# Antibody mutations at the helical face of a DUF465 protein

The target is a DUF465 domain-containing protein from the Terrabacteria group, or possibly one domain of it. Its binding site is mostly helical and mixes leucines with charged side chains.

Target sequence: MDDSERLARFEAVLAALLAEQESVCATLEGLRAQGKTRTATYQQLTARKLALKSMLGAFEEQGLL

Starting antibody Fv: VH: EVQLVESGGGLVQPGGSLRLSCAASGFTFRYYKMNWVRQAPGKGLEWVGQIRSKIGGGTTHYAESVKGRFTISRDDSKNSLYLQMNSLKTEDTAVYYCARDSSSHSASDYWGQGTTVTVSS VL: DIVMTQTPLSLSVTPGQPASISCKSSQSLQELGYPLYLNWVLQKPGQSPQRLIYETSKRFSGVPDRFSGSGSGTDFTLKISRVEAEDVGVYYCMQTLDLPTFGQGTKLEIK

A model of the two together, with the target as the first chain:
Amino acid sequence: MDDSERLARFEAVLAALLAEQESVCATLEGLRAQGKTRTATYQQLTARKLALKSMLGAFEEQGLL
Amino acid sequence: EVQLVESGGGLVQPGGSLRLSCAASGFTFRYYKMNWVRQAPGKGLEWVGQIRSKIGGGTTHYAESVKGRFTISRDDSKNSLYLQMNSLKTEDTAVYYCARDSSSHSASDYWGQGTTVTVSS
Amino acid sequence: DIVMTQTPLSLSVTPGQPASISCKSSQSLQELGYPLYLNWVLQKPGQSPQRLIYETSKRFSGVPDRFSGSGSGTDFTLKISRVEAEDVGVYYCMQTLDLPTFGQGTKLEIK
Repeated sequence: MDDSERLARFEAVLAALLAEQESVCATLEGLRAQGKTRTATYQQLTARKLALKSMLGAFEEQGLL
Repeated sequence: EVQLVESGGGLVQPGGSLRLSCAASGFTFRYYKMNWVRQAPGKGLEWVGQIRSKIGGGTTHYAESVKGRFTISRDDSKNSLYLQMNSLKTEDTAVYYCARDSSSHSASDYWGQGTTVTVSS
Repeated sequence: DIVMTQTPLSLSVTPGQPASISCKSSQSLQELGYPLYLNWVLQKPGQSPQRLIYETSKRFSGVPDRFSGSGSGTDFTLKISRVEAEDVGVYYCMQTLDLPTFGQGTKLEIK
């Protein structure tokens, strides 16, 4: 695998994390508007939101965002 | 370095239209949610609207006070954010800022210098 | 919408003395026990807003350590341990749990 292909794969992972973050946030906003904040789904997505925040923070700290 | 530069402000009569631009540089613009925030003379900051990244669906969201009159768009190929303002009212008179949202900090981390819109007869 | 309420709206402080600003939100800004969505923004006279504090207590790069943030749930505080002349301006709290909203601002002046 050459450097160009390797970079494209890193950028694909980054784009996937960004897409998931936006999707999870949108879903949580909808659940909050419906008052569904005490469900297992809400709790699971909130934990995922925090994990995504941490992973994206690593990229942002390095100027990769 | 991250930079945001607003332009397109000016004087306009009530009922008129203006289009503001925000030129972005120093970061990968297409990955970021972007906001418009305004400040009326002598008043505090008021959030106007947000556009999500295209990856996140590119959805737009607006404060109730501007909904139906203002449209936010982005052109990722030009690293530019836009605010189309129609049916302008005197209460829309303000300095308009664009602001970038940090994905990792959940905060508006960089702001432009602002562009002034005056709506007056 | 999440309503943000600041007190006081105006503060006059002798240089070298502490200052404290309160911000209250209409609903909790915590997720899984972490107060992640409360931010502070400073607007100095004649300038655009600038970042100050994120995640309640974390300073952005370049922010002096005399600024500290604290709080949880719906109650948040910004403190300046020793006010300097360059600290004058309007301080806003801001939430980003949902679509952003700001407090009314607190004007800090030197007397």

All structures and outcomes here are computed, with each mutation's effect inferred from a predicted interface rather than measured.

H: and L: mark the antibody's heavy and light chains, and target residues have no prefix. Numbering is sequential along each chain. Initially, the heavy chain covers Leu14, Leu18 and Leu65 and surrounds Glu60, while the light chain meets Arg32, Lys49 and Lys53. Each trial mutates the working design, the best so far, and is compared with it.

## Trial 1: L:tyrosine 37 to phenylalanine

What does removing this CDR-L1 hydroxyl do?

Result: Predicted affinity is essentially unchanged. The hydrogen bond to Lys49 disappears while the ring still rests against that lysine, suggesting that the bond is dispensable. Tyrosine stays.

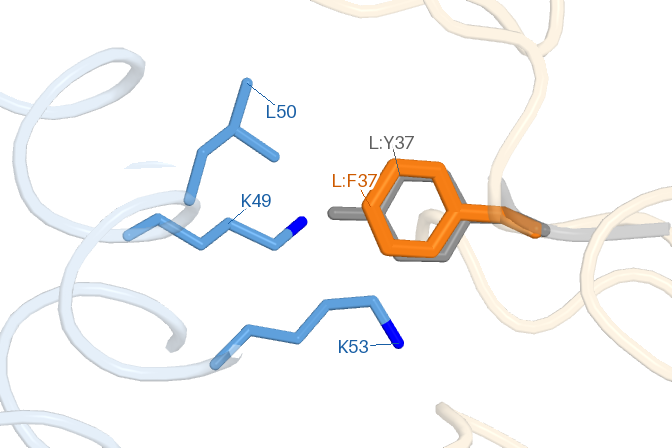
L:tyrosine 37 to phenylalanine near Lys49, Leu50 and Lys53, with the old side chain gray, the new one orange and target residues blue. These views use one predicted model apiece and draw its polar contacts as dashes; the discussion ignores those that don't recur across predictions.

## Trial 2: H:tyrosine 31 to phenylalanine

Does the same mutation matter in CDR-H1?

Result: The modelled interface holds steady. Either ring lies against Leu14, Leu18 and Leu65, so the hydroxyl appears to add little. The working design is unchanged.

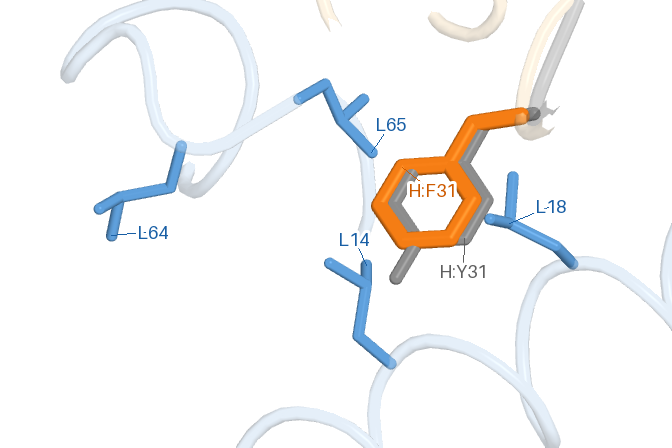
H:tyrosine 31 to phenylalanine beside Leu14, Leu18 and Leu65.

## Trial 3: H:serine 104 to tyrosine

How does an aromatic ring fare in CDR-H3?

Result: Binding is expected to stay about the same. Serine hydrogen-bonds to Glu60 through both side chain and backbone. Tyrosine loses those bonds, keeps the backbone bond to Lys53 and contacts Gly57, which may compensate. Serine remains.

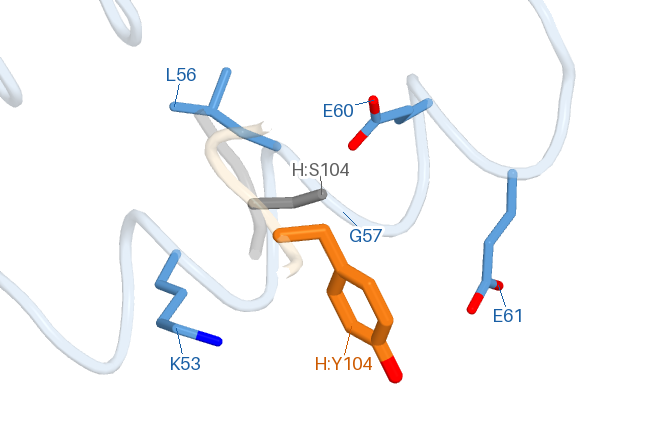
H:serine 104 to tyrosine near Lys53, Gly57 and Glu60.

## Trial 4: H:tyrosine 31 to asparagine

What if a small polar amide faces the target's leucines?

Result: This mutation is expected to enhance affinity, and it enters the working design. Of the three leucines, asparagine touches only Leu18. However, H:Thr28 gains two hydrogen bonds to the Leu65 backbone, and the H:Ser103 backbone gains one to Glu60. Removing the ring may let the loop settle against the end of the target chain.

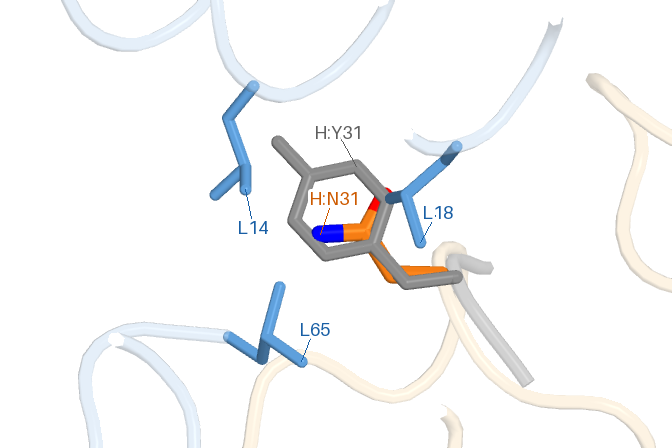
H:tyrosine 31 to asparagine beside Leu14, Leu18 and Leu65.

## Trial 5: H:serine 104 to valine

How does a branched, nonpolar side chain compare with serine?

Result: The variant is predicted to bind more weakly and is set aside. Valine contacts Lys53, Leu56 and Gly57 but gives up the Glu60 bonds, while H:Ser103 and H:Ser106 also lose hydrogen bonds. Tyrosine shed the Glu60 bonds without penalty in the earlier design, so the wider loop disturbance may matter more.

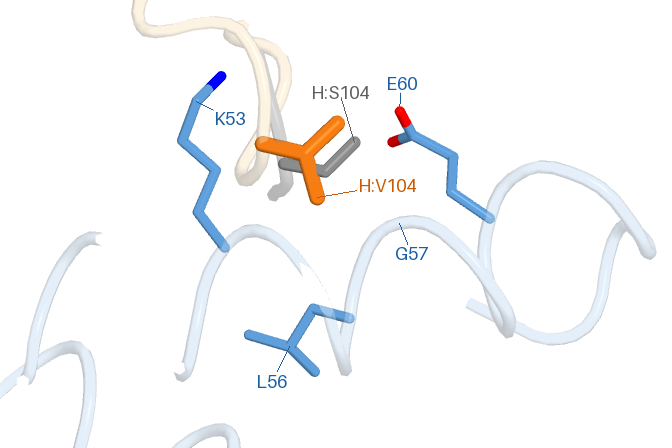
H:serine 104 to valine near Lys53, Leu56, Gly57 and Glu60.

## Trial 6: H:asparagine 31 to valine

What happens when this position stays small but turns hydrophobic?

Result: The modelled interface deteriorates, so asparagine stays. Valine reaches Leu65 as well as Leu18, but both H:Thr28 bonds to Leu65 vanish, as does the H:Ser103 backbone bond to Gln21. Small size alone seems insufficient.

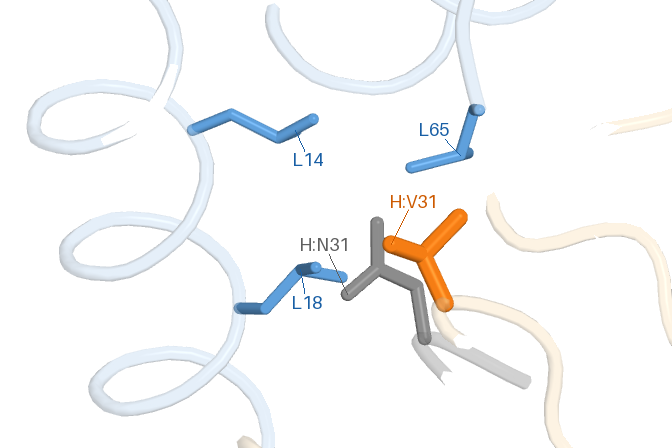
H:asparagine 31 to valine beside Leu14, Leu18 and Leu65.

## Trial 7: H:serine 106 to glutamine

What does a longer polar side chain do in CDR-H3?

Result: Expected affinity hardly moves, and serine is retained. Glutamine trades the Lys53 hydrogen bond for glancing contact with Gln21, Lys49 and Lys53. Both H:Thr28 bonds also disappear, so they probably cannot fully explain the preferences of H:31.

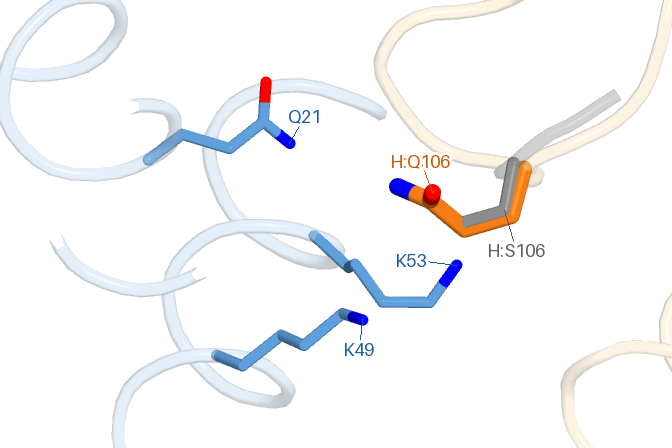
H:serine 106 to glutamine near Gln21, Lys49 and Lys53.

## Trial 8: H:serine 106 to glycine

What if that side chain is removed altogether?

Result: The complex is predicted to be about as stable as before. Glycine makes no lasting target contact, and nearby contacts rearrange. Serine stays, although its bond to Lys53 again looks optional.

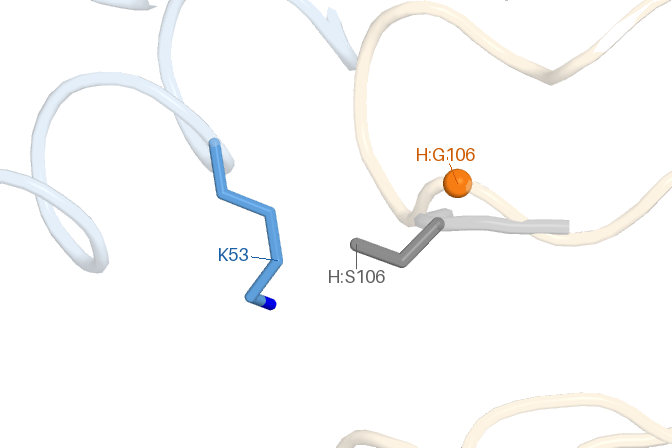
H:serine 106 to glycine near Lys53.

## Trial 9: L:tyrosine 34 to leucine

How does leucine compare with this CDR-L1 ring?

Result: Predicted binding is similar. Tyrosine leans on Leu50, whereas leucine only grazes it, suggesting that this contact contributes little. The mutation is not carried forward.

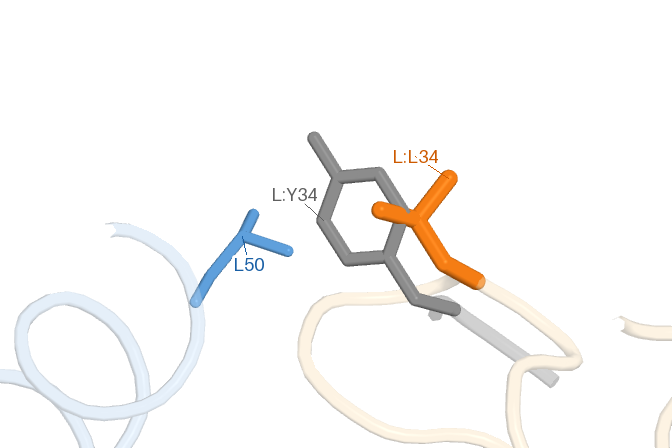
L:tyrosine 34 to leucine beside Leu50.

## Trial 10: H:serine 102 to arginine

What follows from adding a positive charge to CDR-H3?

Result: Arginine is predicted to destabilize the complex greatly and is discarded. A salt bridge replaces serine's hydrogen bond to Glu60, but H:Thr28, H:Tyr32 and H:Ser106 each lose a contact. Glu60 already pairs with H:Arg100, so a second arginine may crowd the site.

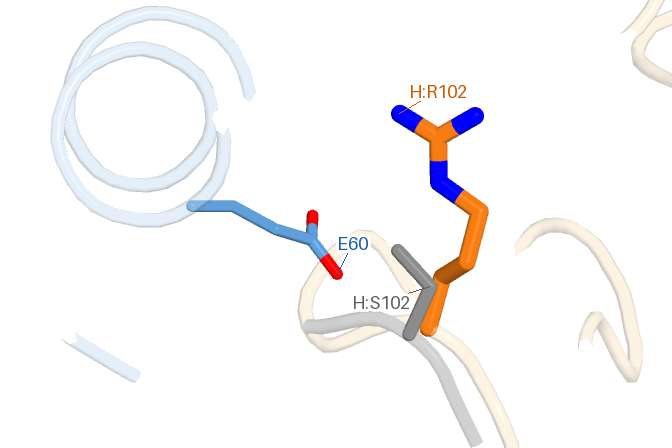
H:serine 102 to arginine beside Glu60.

## Trial 11: L:leucine 97 to aspartate

What follows from adding a negative charge to CDR-L3?

Result: The mutation is expected to reduce affinity sharply, so leucine remains. Packing against Arg32 gives way to a salt bridge, while hydrogen bonds to Leu65 and Tyr42 are lost elsewhere. The new charge pair may not repay the lost packing and the cost of stripping water from aspartate, especially beside the acidic L:Asp98.

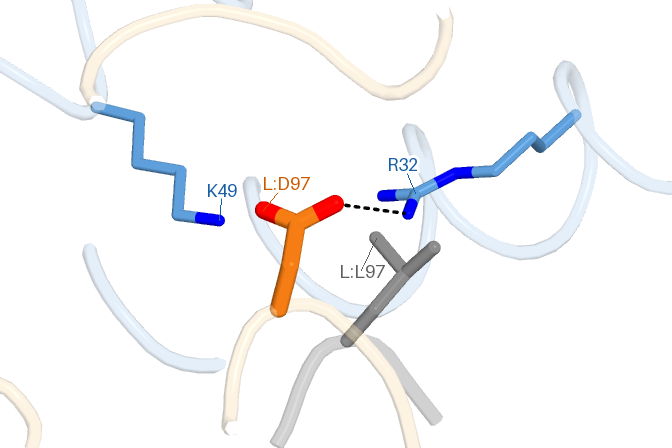
L:leucine 97 to aspartate near Arg32 and Lys49.

## Trial 12: H:asparagine 31 to leucine

How does a nonpolar side chain of similar shape fare?

Result: Leucine is predicted to diminish binding and is dropped. Like valine, it adds Leu65 to the Leu18 contact while both H:Thr28 bonds disappear. A new bond from H:Tyr32 to the Leu65 backbone apparently does not compensate. Asparagine's polarity may therefore matter.

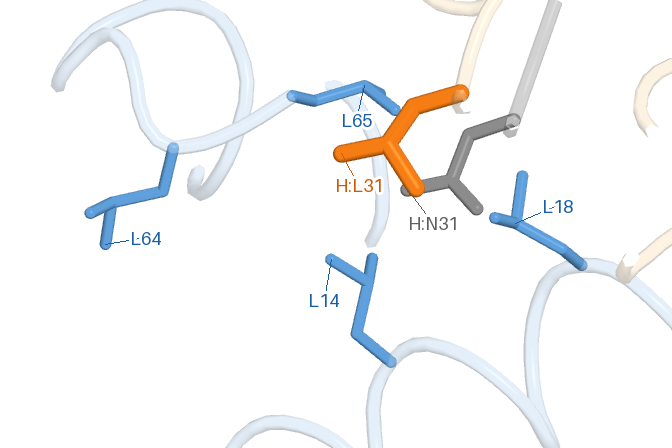
H:asparagine 31 to leucine beside Leu14, Leu18 and Leu65.

## Trial 13: H:lysine 33 to tryptophan

What happens when a broad ring replaces a flexible, charged CDR-H1 side chain?

Result: The modelled interface improves, and tryptophan joins the working design. Lysine has no consistent target contact, whereas tryptophan lies against Glu22 and Cys25 and hydrogen-bonds to Glu22. H:Ser53 also gains a bond to Glu22. The rigid indole probably fills unused space while supplying a hydrogen-bond donor.

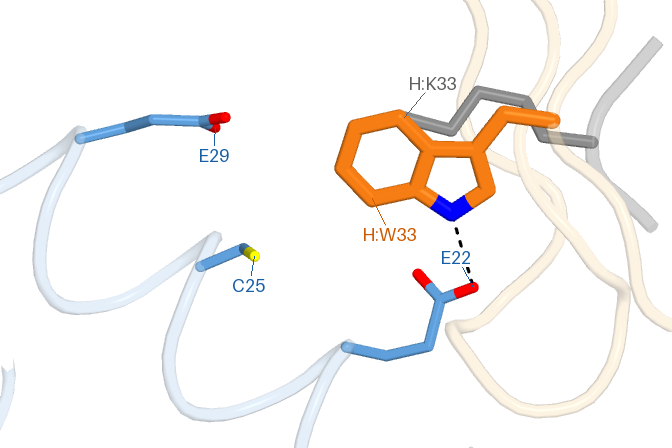
H:lysine 33 to tryptophan near Glu22, Cys25 and Glu29.

## Trial 14: H:tyrosine 32 to tryptophan

What does tryptophan do one position earlier?

Result: The variant is predicted to bind about as tightly, and tyrosine stays. Both rings contact Glu60 and Leu65, but tryptophan lacks the Glu60 hydrogen bond. Aromatic packing may be enough here.

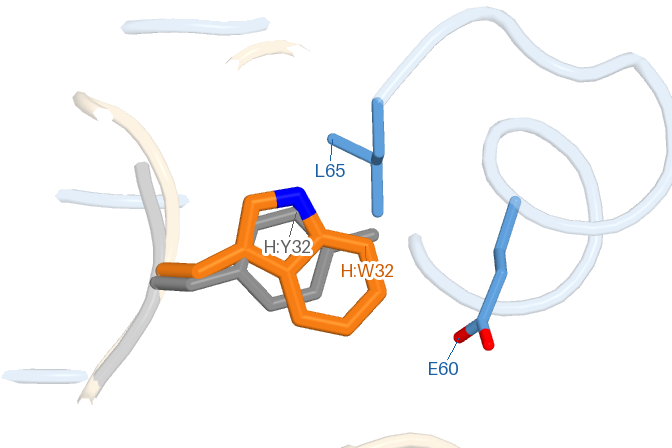
H:tyrosine 32 to tryptophan beside Glu60 and Leu65.

## Trial 15: H:serine 53 to leucine

What comes of a larger, nonpolar side chain in CDR-H2?

Result: Leucine is predicted to boost binding and is kept. Serine's side-chain bond to Glu22 gives way to a backbone bond, and leucine nestles against Leu18 and Glu22. It seems to add nonpolar coverage while leaving the glutamate a partner, although H:Ile55 loses its Leu18 contact.

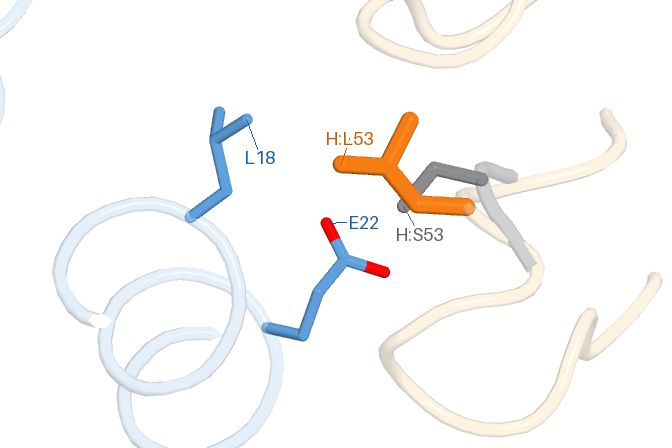
H:serine 53 to leucine beside Leu18 and Glu22.

## The combined design: H:Asn31, H:Trp33 and H:Leu53

The best design of the series carries H:tyrosine 31 to asparagine, H:lysine 33 to tryptophan and H:serine 53 to leucine. Its interface is confidently modelled, and it is predicted to bind far more tightly than the start.

Final sequence: VH: EVQLVESGGGLVQPGGSLRLSCAASGFTFRNYWMNWVRQAPGKGLEWVGQIRLKIGGGTTHYAESVKGRFTISRDDSKNSLYLQMNSLKTEDTAVYYCARDSSSHSASDYWGQGTTVTVSS VL: DIVMTQTPLSLSVTPGQPASISCKSSQSLQELGYPLYLNWVLQKPGQSPQRLIYETSKRFSGVPDRFSGSGSGTDFTLKISRVEAEDVGVYYCMQTLDLPTFGQGTKLEIK

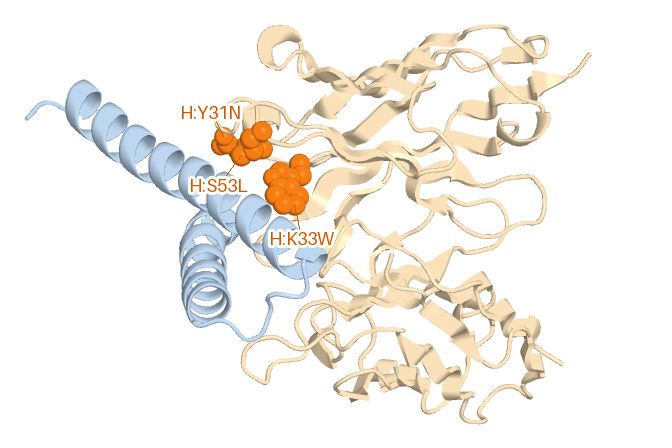
The whole final complex, with the target pale blue, the binder pale orange and side chains that differ from the start as orange spheres.

## What this target wants from a binder

Around Leu18, Glu22 and Cys25, the predictions favor a small polar amide at H:31, a hydrogen-bonding aromatic at H:33 and an aliphatic side chain at H:53. Around Glu60, they favor keeping an aromatic at H:32 and serine at H:102, alongside the untested H:Arg100 salt bridge. On the light chain, they favor leucine at L:97 against Arg32, while L:Glu55, also untested, pairs with Lys53. Positions H:106, L:34 and L:37 tolerate the mutations tried.

The predictions argue against hydrophobic residues at H:31, valine at H:104, arginine at H:102 and aspartate at L:97. The last two each form a salt bridge yet bring the largest predicted losses, so an opposite charge on the target is not reason enough to add one.